# Minibinder design against a Bacillota flavodoxin

Target, flavodoxin from Bacillota: MRIGIIVHSQTGHTFSVAEKLQEKLSAAGHTVDLERLQTVGEAKLGAKVNFEALPDIGTYDALVFGAPVQAFSLSSVMQVYLGQITAVQGKRVAFLVTQQSPFSWMGGTRALRQFRNANGLRGAVFCGTGLVNWSKAGREQQINDVVKNLSQQLCPK

Starting binder: QEEEEEEEDIEEELDEFDDTDLTEKEAIEYYKAIQEFSEKITKEAKKELEEASEEEKEEINKKYKKIFKEFLKELLKKLIKKKKKRKKQ

The two are predicted to dock like this:
């Protein structure tokens, strides 16, 4: 499959997990692009968000969207991006969220719900989610498990 | 079950906050406040959790849920007051 991994990453945590996912999917024989959303200037939380360029997602069979938790929510950059995209009908989609807070109610769960409910993703085939808690012990194993599970959910067999 | 209900209350308050019509200046101010509070309680909770028994972890979870609910209620009250003043202008 042609797979696009589209991430907003502030501290590099989300991007580093996405790199591991790209490696695993590529090793399975897929064509995988990893795109980091680029904003015009610094995207302060709550401020207007403008993108330098939007990835062309029309050619992908499957997409993974990744973002950190910000203010107990899906990152503002990702929320704005999801409001600007269309043409995901019939594409397979999965979501990756990273958080630094120790409890999932501190944004991780809400961010995944916000992904699932995003209007820009109407008509997509939901395949699965991953949540990485950067504050927990055993983070490397957690990341490996999330990457394995997302890969299987997006590309069964 | 009651923990699941408390989490839903927090999400409802956050949803109500997001549904409030904010100016860009208000959005920067209030979302920054939420983020700064999140960072503060994350740091405090991580310290308590490092030395906690499994029983203590549940009590720590309940403690921080309550603290966050109270924070959101007060922040939303300020927002509603500020919005009322803005409409009268």

All structures and binding effects described here were inferred by computation rather than observed.

## Trial 1: N61S

The binder with N61S was predicted to bind the target more avidly than the starting design. In the binder's third helix, serine kept asparagine's contact with target F103 and its hydrogen bond to target W105, so the contacts did not explain the gain. This variant became the current lead.

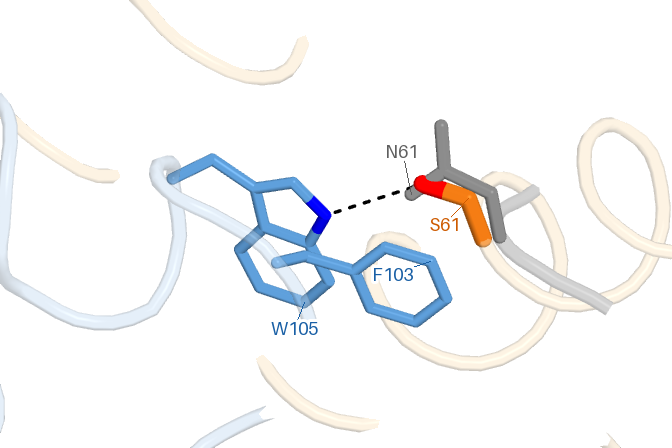
N61S near target F103 and W105, with the old side chain in gray, the new one in orange and target residues in blue. Only one of the repeated predictions is pictured each time, with dashes for its possible hydrogen bonds; the text goes by what most predictions agree on, which may be fewer bonds.

## Trial 2: I41N

In this model, I41N appeared to leave the binder no better or worse at binding. Isoleucine, in the second helix, had rested against target M106, whereas the polar asparagine found no lasting partner. Binder L14 gained contact with target F72. The M106 contact seemed dispensable, and I41 stayed.

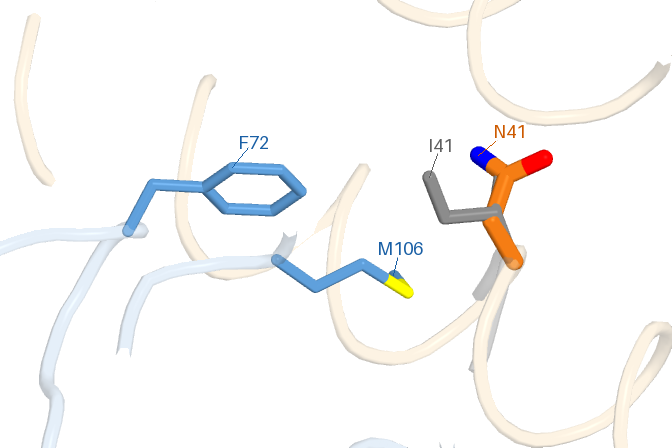
I41N with target F72 and M106.

## Trial 3: S38Q

With S38Q, predicted affinity improved. Serine, in the second helix, had only touched target F72. Glutamine kept that contact and hydrogen-bonded to target S101 and the backbone of A71, F72 and M106. Its longer reach and an amide that both donates and accepts hydrogen bonds probably let it bridge these target loops. Binder I34 also gained contact with target F72, and binder I60 with target F103. S38Q joined the current lead.

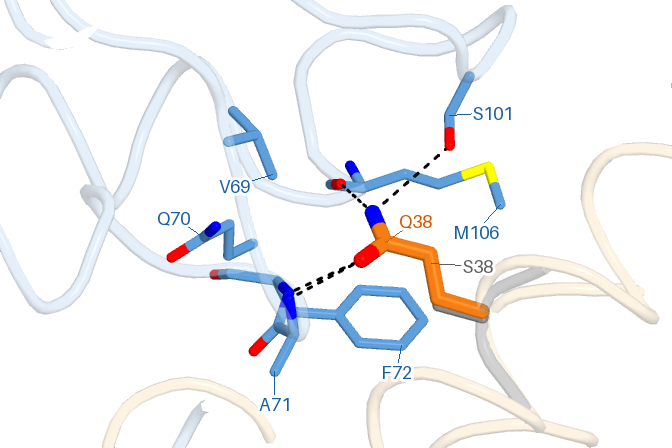
S38Q among target V69, Q70, A71, F72, S101 and M106.

## Trial 4: Y64V

After Y64V, the binder showed parity in computed affinity with the current lead. Valine, in the third helix, still met target W105 and added M106, while binder F68 lost touch with W105. An aromatic ring appeared unnecessary at position 64, but the replacement was not kept.

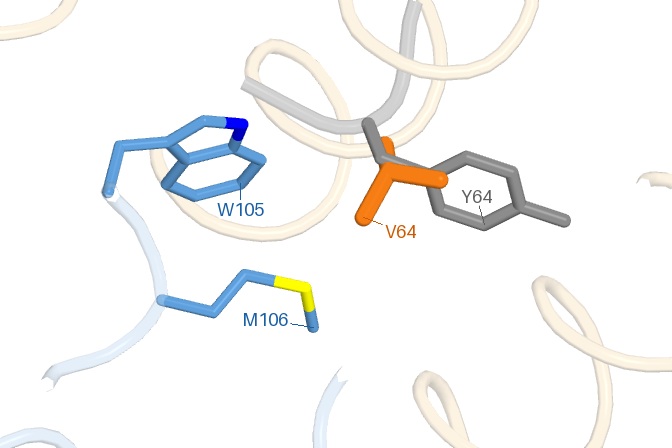
Y64V with target W105 and M106.

## Trial 5: I41L

Modelled binding stayed level with I41L. In the current lead, isoleucine lay against target F72 and M106. Leucine only grazed M106, while binder Q38 gained contact with target A71. As with asparagine, reduced packing here had no evident cost, and I41 remained.

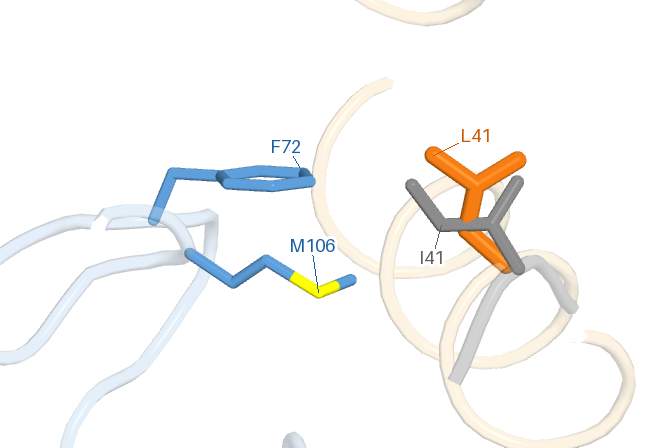
I41L with target F72 and M106.

## Trial 6: E11A, L49F and K65Q

The binder with E11A, L49F and K65Q was expected to bind less avidly than the current lead. In the first helix, E11 had lain along target R110 and formed a salt bridge with R113; alanine hardly reached either. Binder F49 kept the contacts with target P102 and F103, and binder Q65 the one with W105. Binder Q38 and T42 lost their hydrogen bonds to target S101, although binder L14 gained target F72. The lost polar contacts may have mattered, but no replacement could be singled out, and none was kept.

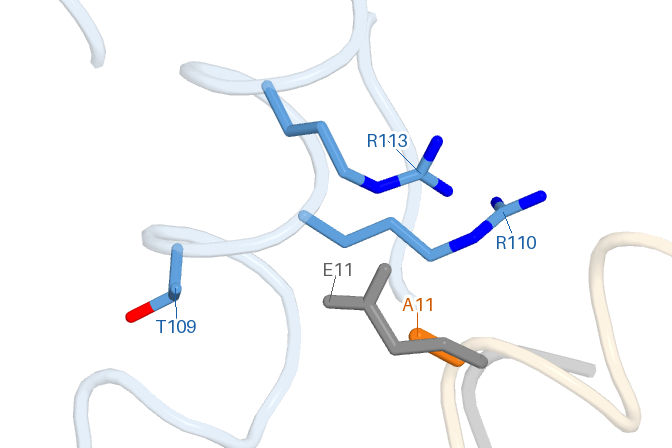
E11A near target T109, R110 and R113.

## Trial 7: L14D, Q35W and Q38Y

In this model, L14D, Q35W and Q38Y together appeared to leave the binder far worse at binding. Binder D14 lost leucine's contact with target R110. Binder W35 touched target A71 but gave up its backbone hydrogen bond and the contact with L45. Binder Y38 lay against target V69, A71, F72 and S101 and still bonded to S101, but lacked glutamine's backbone bonds.

Binder E7 and I10 also left target W105, and binder E11 left target R110. New contacts from binder E16 to target R110 and binder F37 to target F72 evidently did not compensate. Bulky rings may have suited these loops less well than amides, and the variant was dropped.

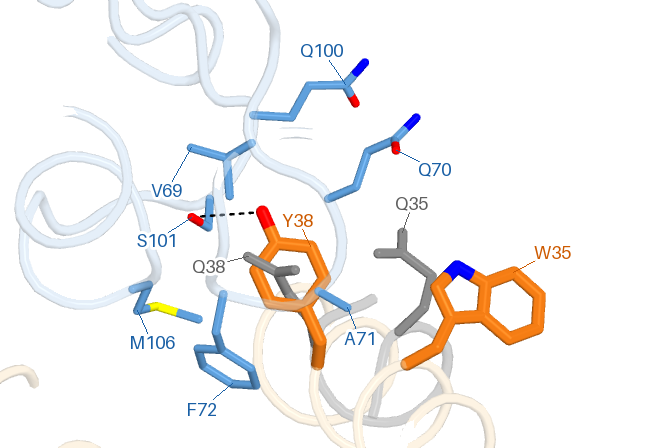
Q38Y and Q35W among target V69, Q70, A71, F72, Q100, S101 and M106.

## Trial 8: E7Y

With E7Y, predicted affinity was maintained. Tyrosine, early in the first helix, preserved the contact with target W105 and extended to T109. The added surface brought no apparent benefit, so E7 stayed.

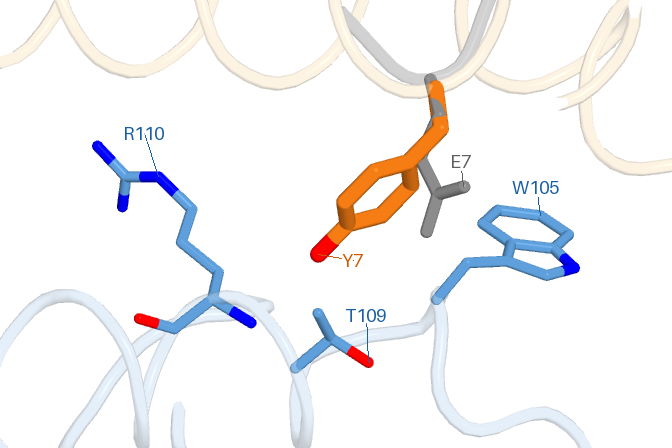
E7Y with target W105, T109 and R110.

## Trial 9: I34F, Q35M and F68L

After I34F, Q35M and F68L, the binder showed a large loss in computed affinity. It could not be placed reliably on the target, so its new contacts were unknown. In the current lead, I34 met target A71 and F72, Q35 met target L45 and bonded to the A71 backbone, and F68 met target F72 and W105. Reshaping the packing around F72 while removing a hydrogen-bonding amide may have been too disruptive. The set was discarded.

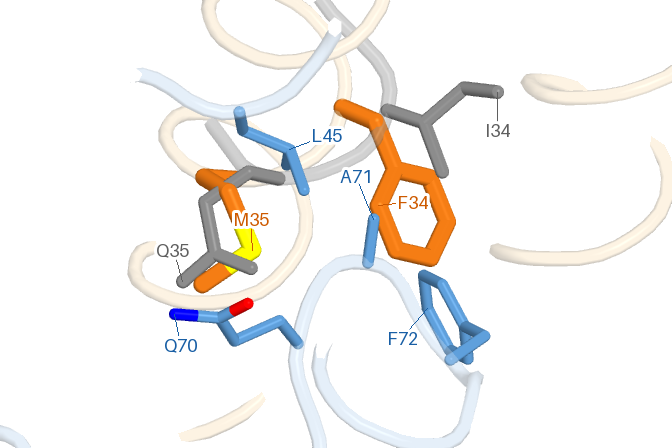
I34F and Q35M laid onto the earlier design's pose, near target L45, Q70, A71 and F72.

## Trial 10: K57L

Modelled binding stayed level with K57L. Both side chains, in the third helix, only brushed target F103, probably too lightly for added hydrophobicity to help. Binder I34 lost its contact with target F72, and K57 was retained.

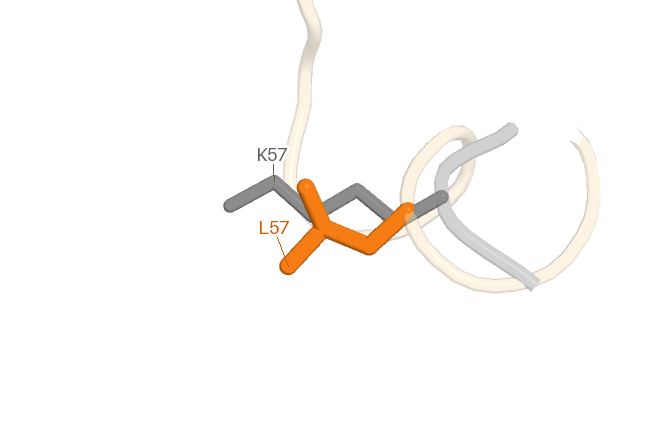
K57L, with no target residue close enough to be drawn.

## Trial 11: Y64M

The binder with Y64M was predicted to bind about as avidly as the current lead. Methionine took tyrosine's place against target W105. Together with the valine result, this suggested that varied hydrophobic shapes could serve here. Y64 stayed.

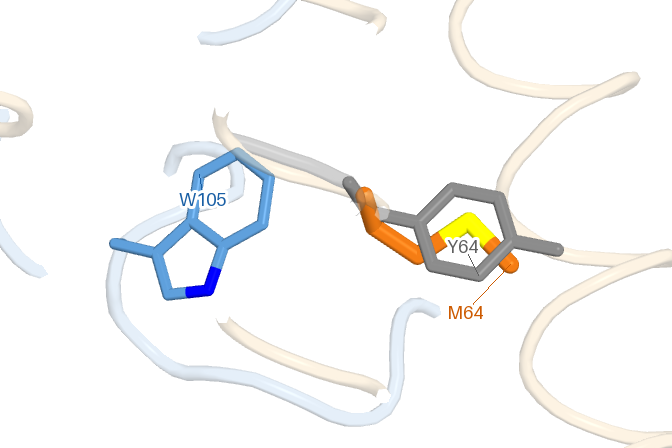
Y64M beside target W105.

## Trial 12: E13D, D18E and A45S

In this model, E13D, D18E and A45S together appeared to leave the binder better at binding. Binder position 13 made no persistent contact before or after. Binder E18 kept aspartate's salt bridge to target R110, and binder S45, like alanine, only skimmed target P102 and F103. Binder Y31 gained contact with target G46. These small differences did not clearly explain the gain or assign it to one replacement. All three entered the current lead.

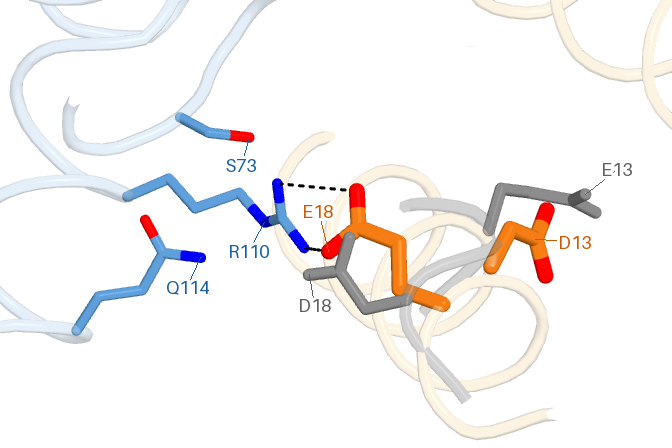
D18E and E13D with target S73, R110 and Q114.

## Trial 13: I28M, Q35K and S61T

With I28M, Q35K and S61T, predicted affinity worsened. Binder M28 kept target G46 but lost A47. Binder K35 kept target L45 but lost A71 and its backbone hydrogen bond. Binder T61 touched target F103 and W105 without serine's hydrogen bond.

Binder Q38 also lost its bonds to target A71 and S101, though it gained packing against A71 and M106. Binder E11 gained target F72 as binder I34 lost it. The thinner hydrogen bonding was a plausible cause, and the set was not kept.

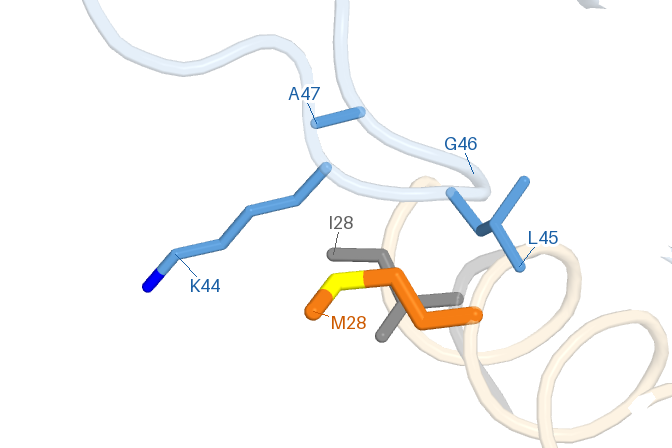
I28M beside target K44, L45, G46 and A47.

## Trial 14: E11I

After E11I, the binder showed parity in computed affinity with the current lead. Isoleucine still lay against target R110, but neither it nor binder D15 formed the earlier salt bridges to target R113. Those bridges therefore seemed dispensable, which cautioned against blaming trial 6 on the lost charge alone. E11 stayed.

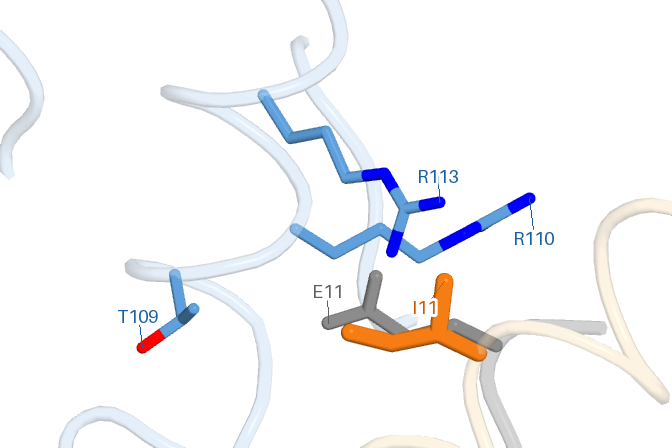
E11I near target T109, R110 and R113.

## Trial 15: L14R, E18Y and I28F

Modelled binding dropped sharply with L14R, E18Y and I28F. Binder R14 put a positive charge beside target R110, and binder Y18 lost the salt bridge to it. Binder F28 met target L45 instead of G46 and A47. Binder D15 lost its bridges to both target arginines, while binder E11 switched its bridge from R113 to R110. Binder Q38 gained packing against target M106, and binder S45 against target F103. Repulsion and lost charge pairing probably contributed, though neither was isolated. The variant was dropped.

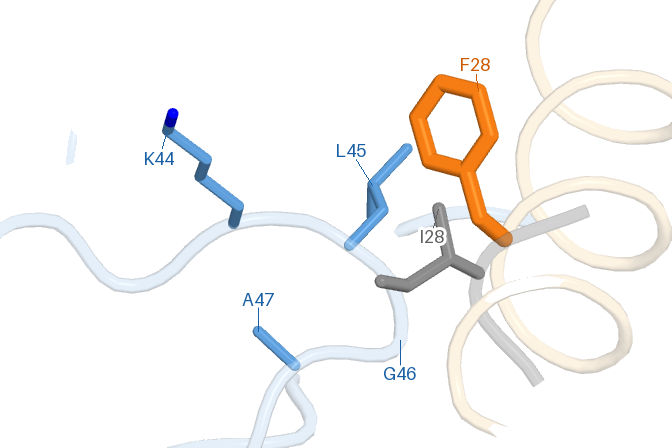
I28F beside target K44, L45, G46 and A47.

## Trial 16: Y31K

The binder with Y31K was expected to bind less avidly than the current lead. Lysine, in the second helix, still reached target L45 and G46, and binder E18 gained a hydrogen bond to target Q114. The contacts alone did not explain the loss, but a flexible, charged chain may have covered this loop less well than a flat ring. Y31 was retained.

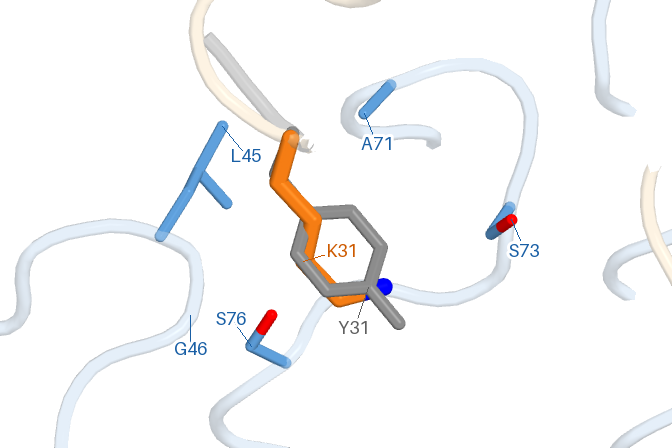
Y31K with target L45, G46, A71, S73 and S76.

## Trial 17: E11D, L14Q and I34M

In this model, E11D, L14Q and I34M together appeared to leave the binder no better or worse at binding. Binder D11 formed salt bridges with both target R110 and R113, binder Q14 kept contact with R110, and binder M34 still met target A71 and F72. Binder F37 and I41 gained target F72, while binder Q38 lost its bonds to target S101 and M106. Gains and losses may have cancelled, and the current lead was unchanged.

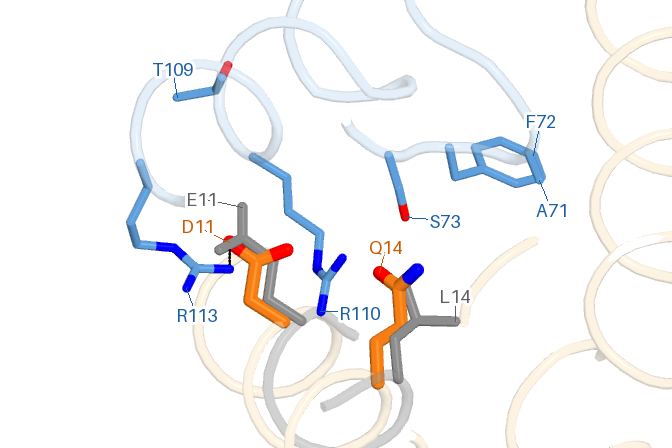
E11D and L14Q with target A71, F72, S73, T109, R110 and R113.

## Final design

The best design carried E13D, D18E, S38Q, A45S and N61S. It was predicted to bind far better than the starting design, with a confidently modelled interface.

Final binder: QEEEEEEEDIEEDLDEFEDTDLTEKEAIEYYKAIQEFQEKITKESKKELEEASEEEKEEISKKYKKIFKEFLKELLKKLIKKKKKRKKQ

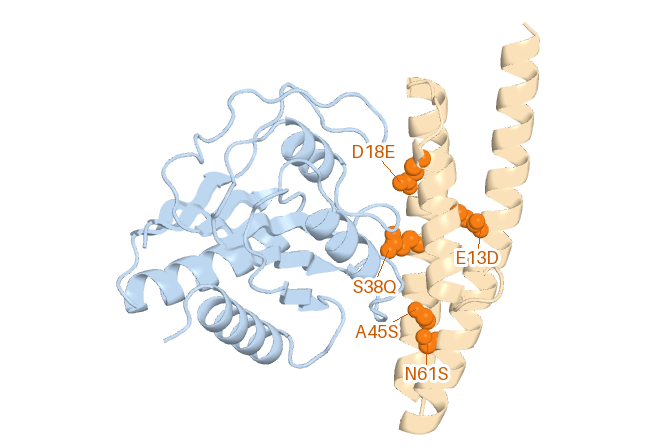
The final complex, with the target in pale blue, the binder in pale orange and side chains that differ from the start as orange spheres.

## What the predictions favored

The predictions favored glutamine at binder position 38, bonding to the target backbone around A71 and F72, and serine over asparagine at 61, bonding to target W105. They also favored tyrosine over lysine at binder 31, against target L45 and G46. Binder Q35 and I28 looked worth preserving: every variant that changed either fared worse, although always alongside other replacements.

Opposite target R110, the favored arrangement was acidic residues at binder 15 and 18 with an uncharged side chain at 14. Binder I34, L49 and F68 supplied hydrophobic contact across target F72, P102, F103 and W105. Binder positions 7, 11, 41, 57 and 64 tolerated single replacements without a predicted gain.

The changes to avoid, judged from combined replacements, were positive charge beside target R110, bulky rings in place of the amides at binder 35 and 38, and simultaneous reshaping of the side chains around target F72.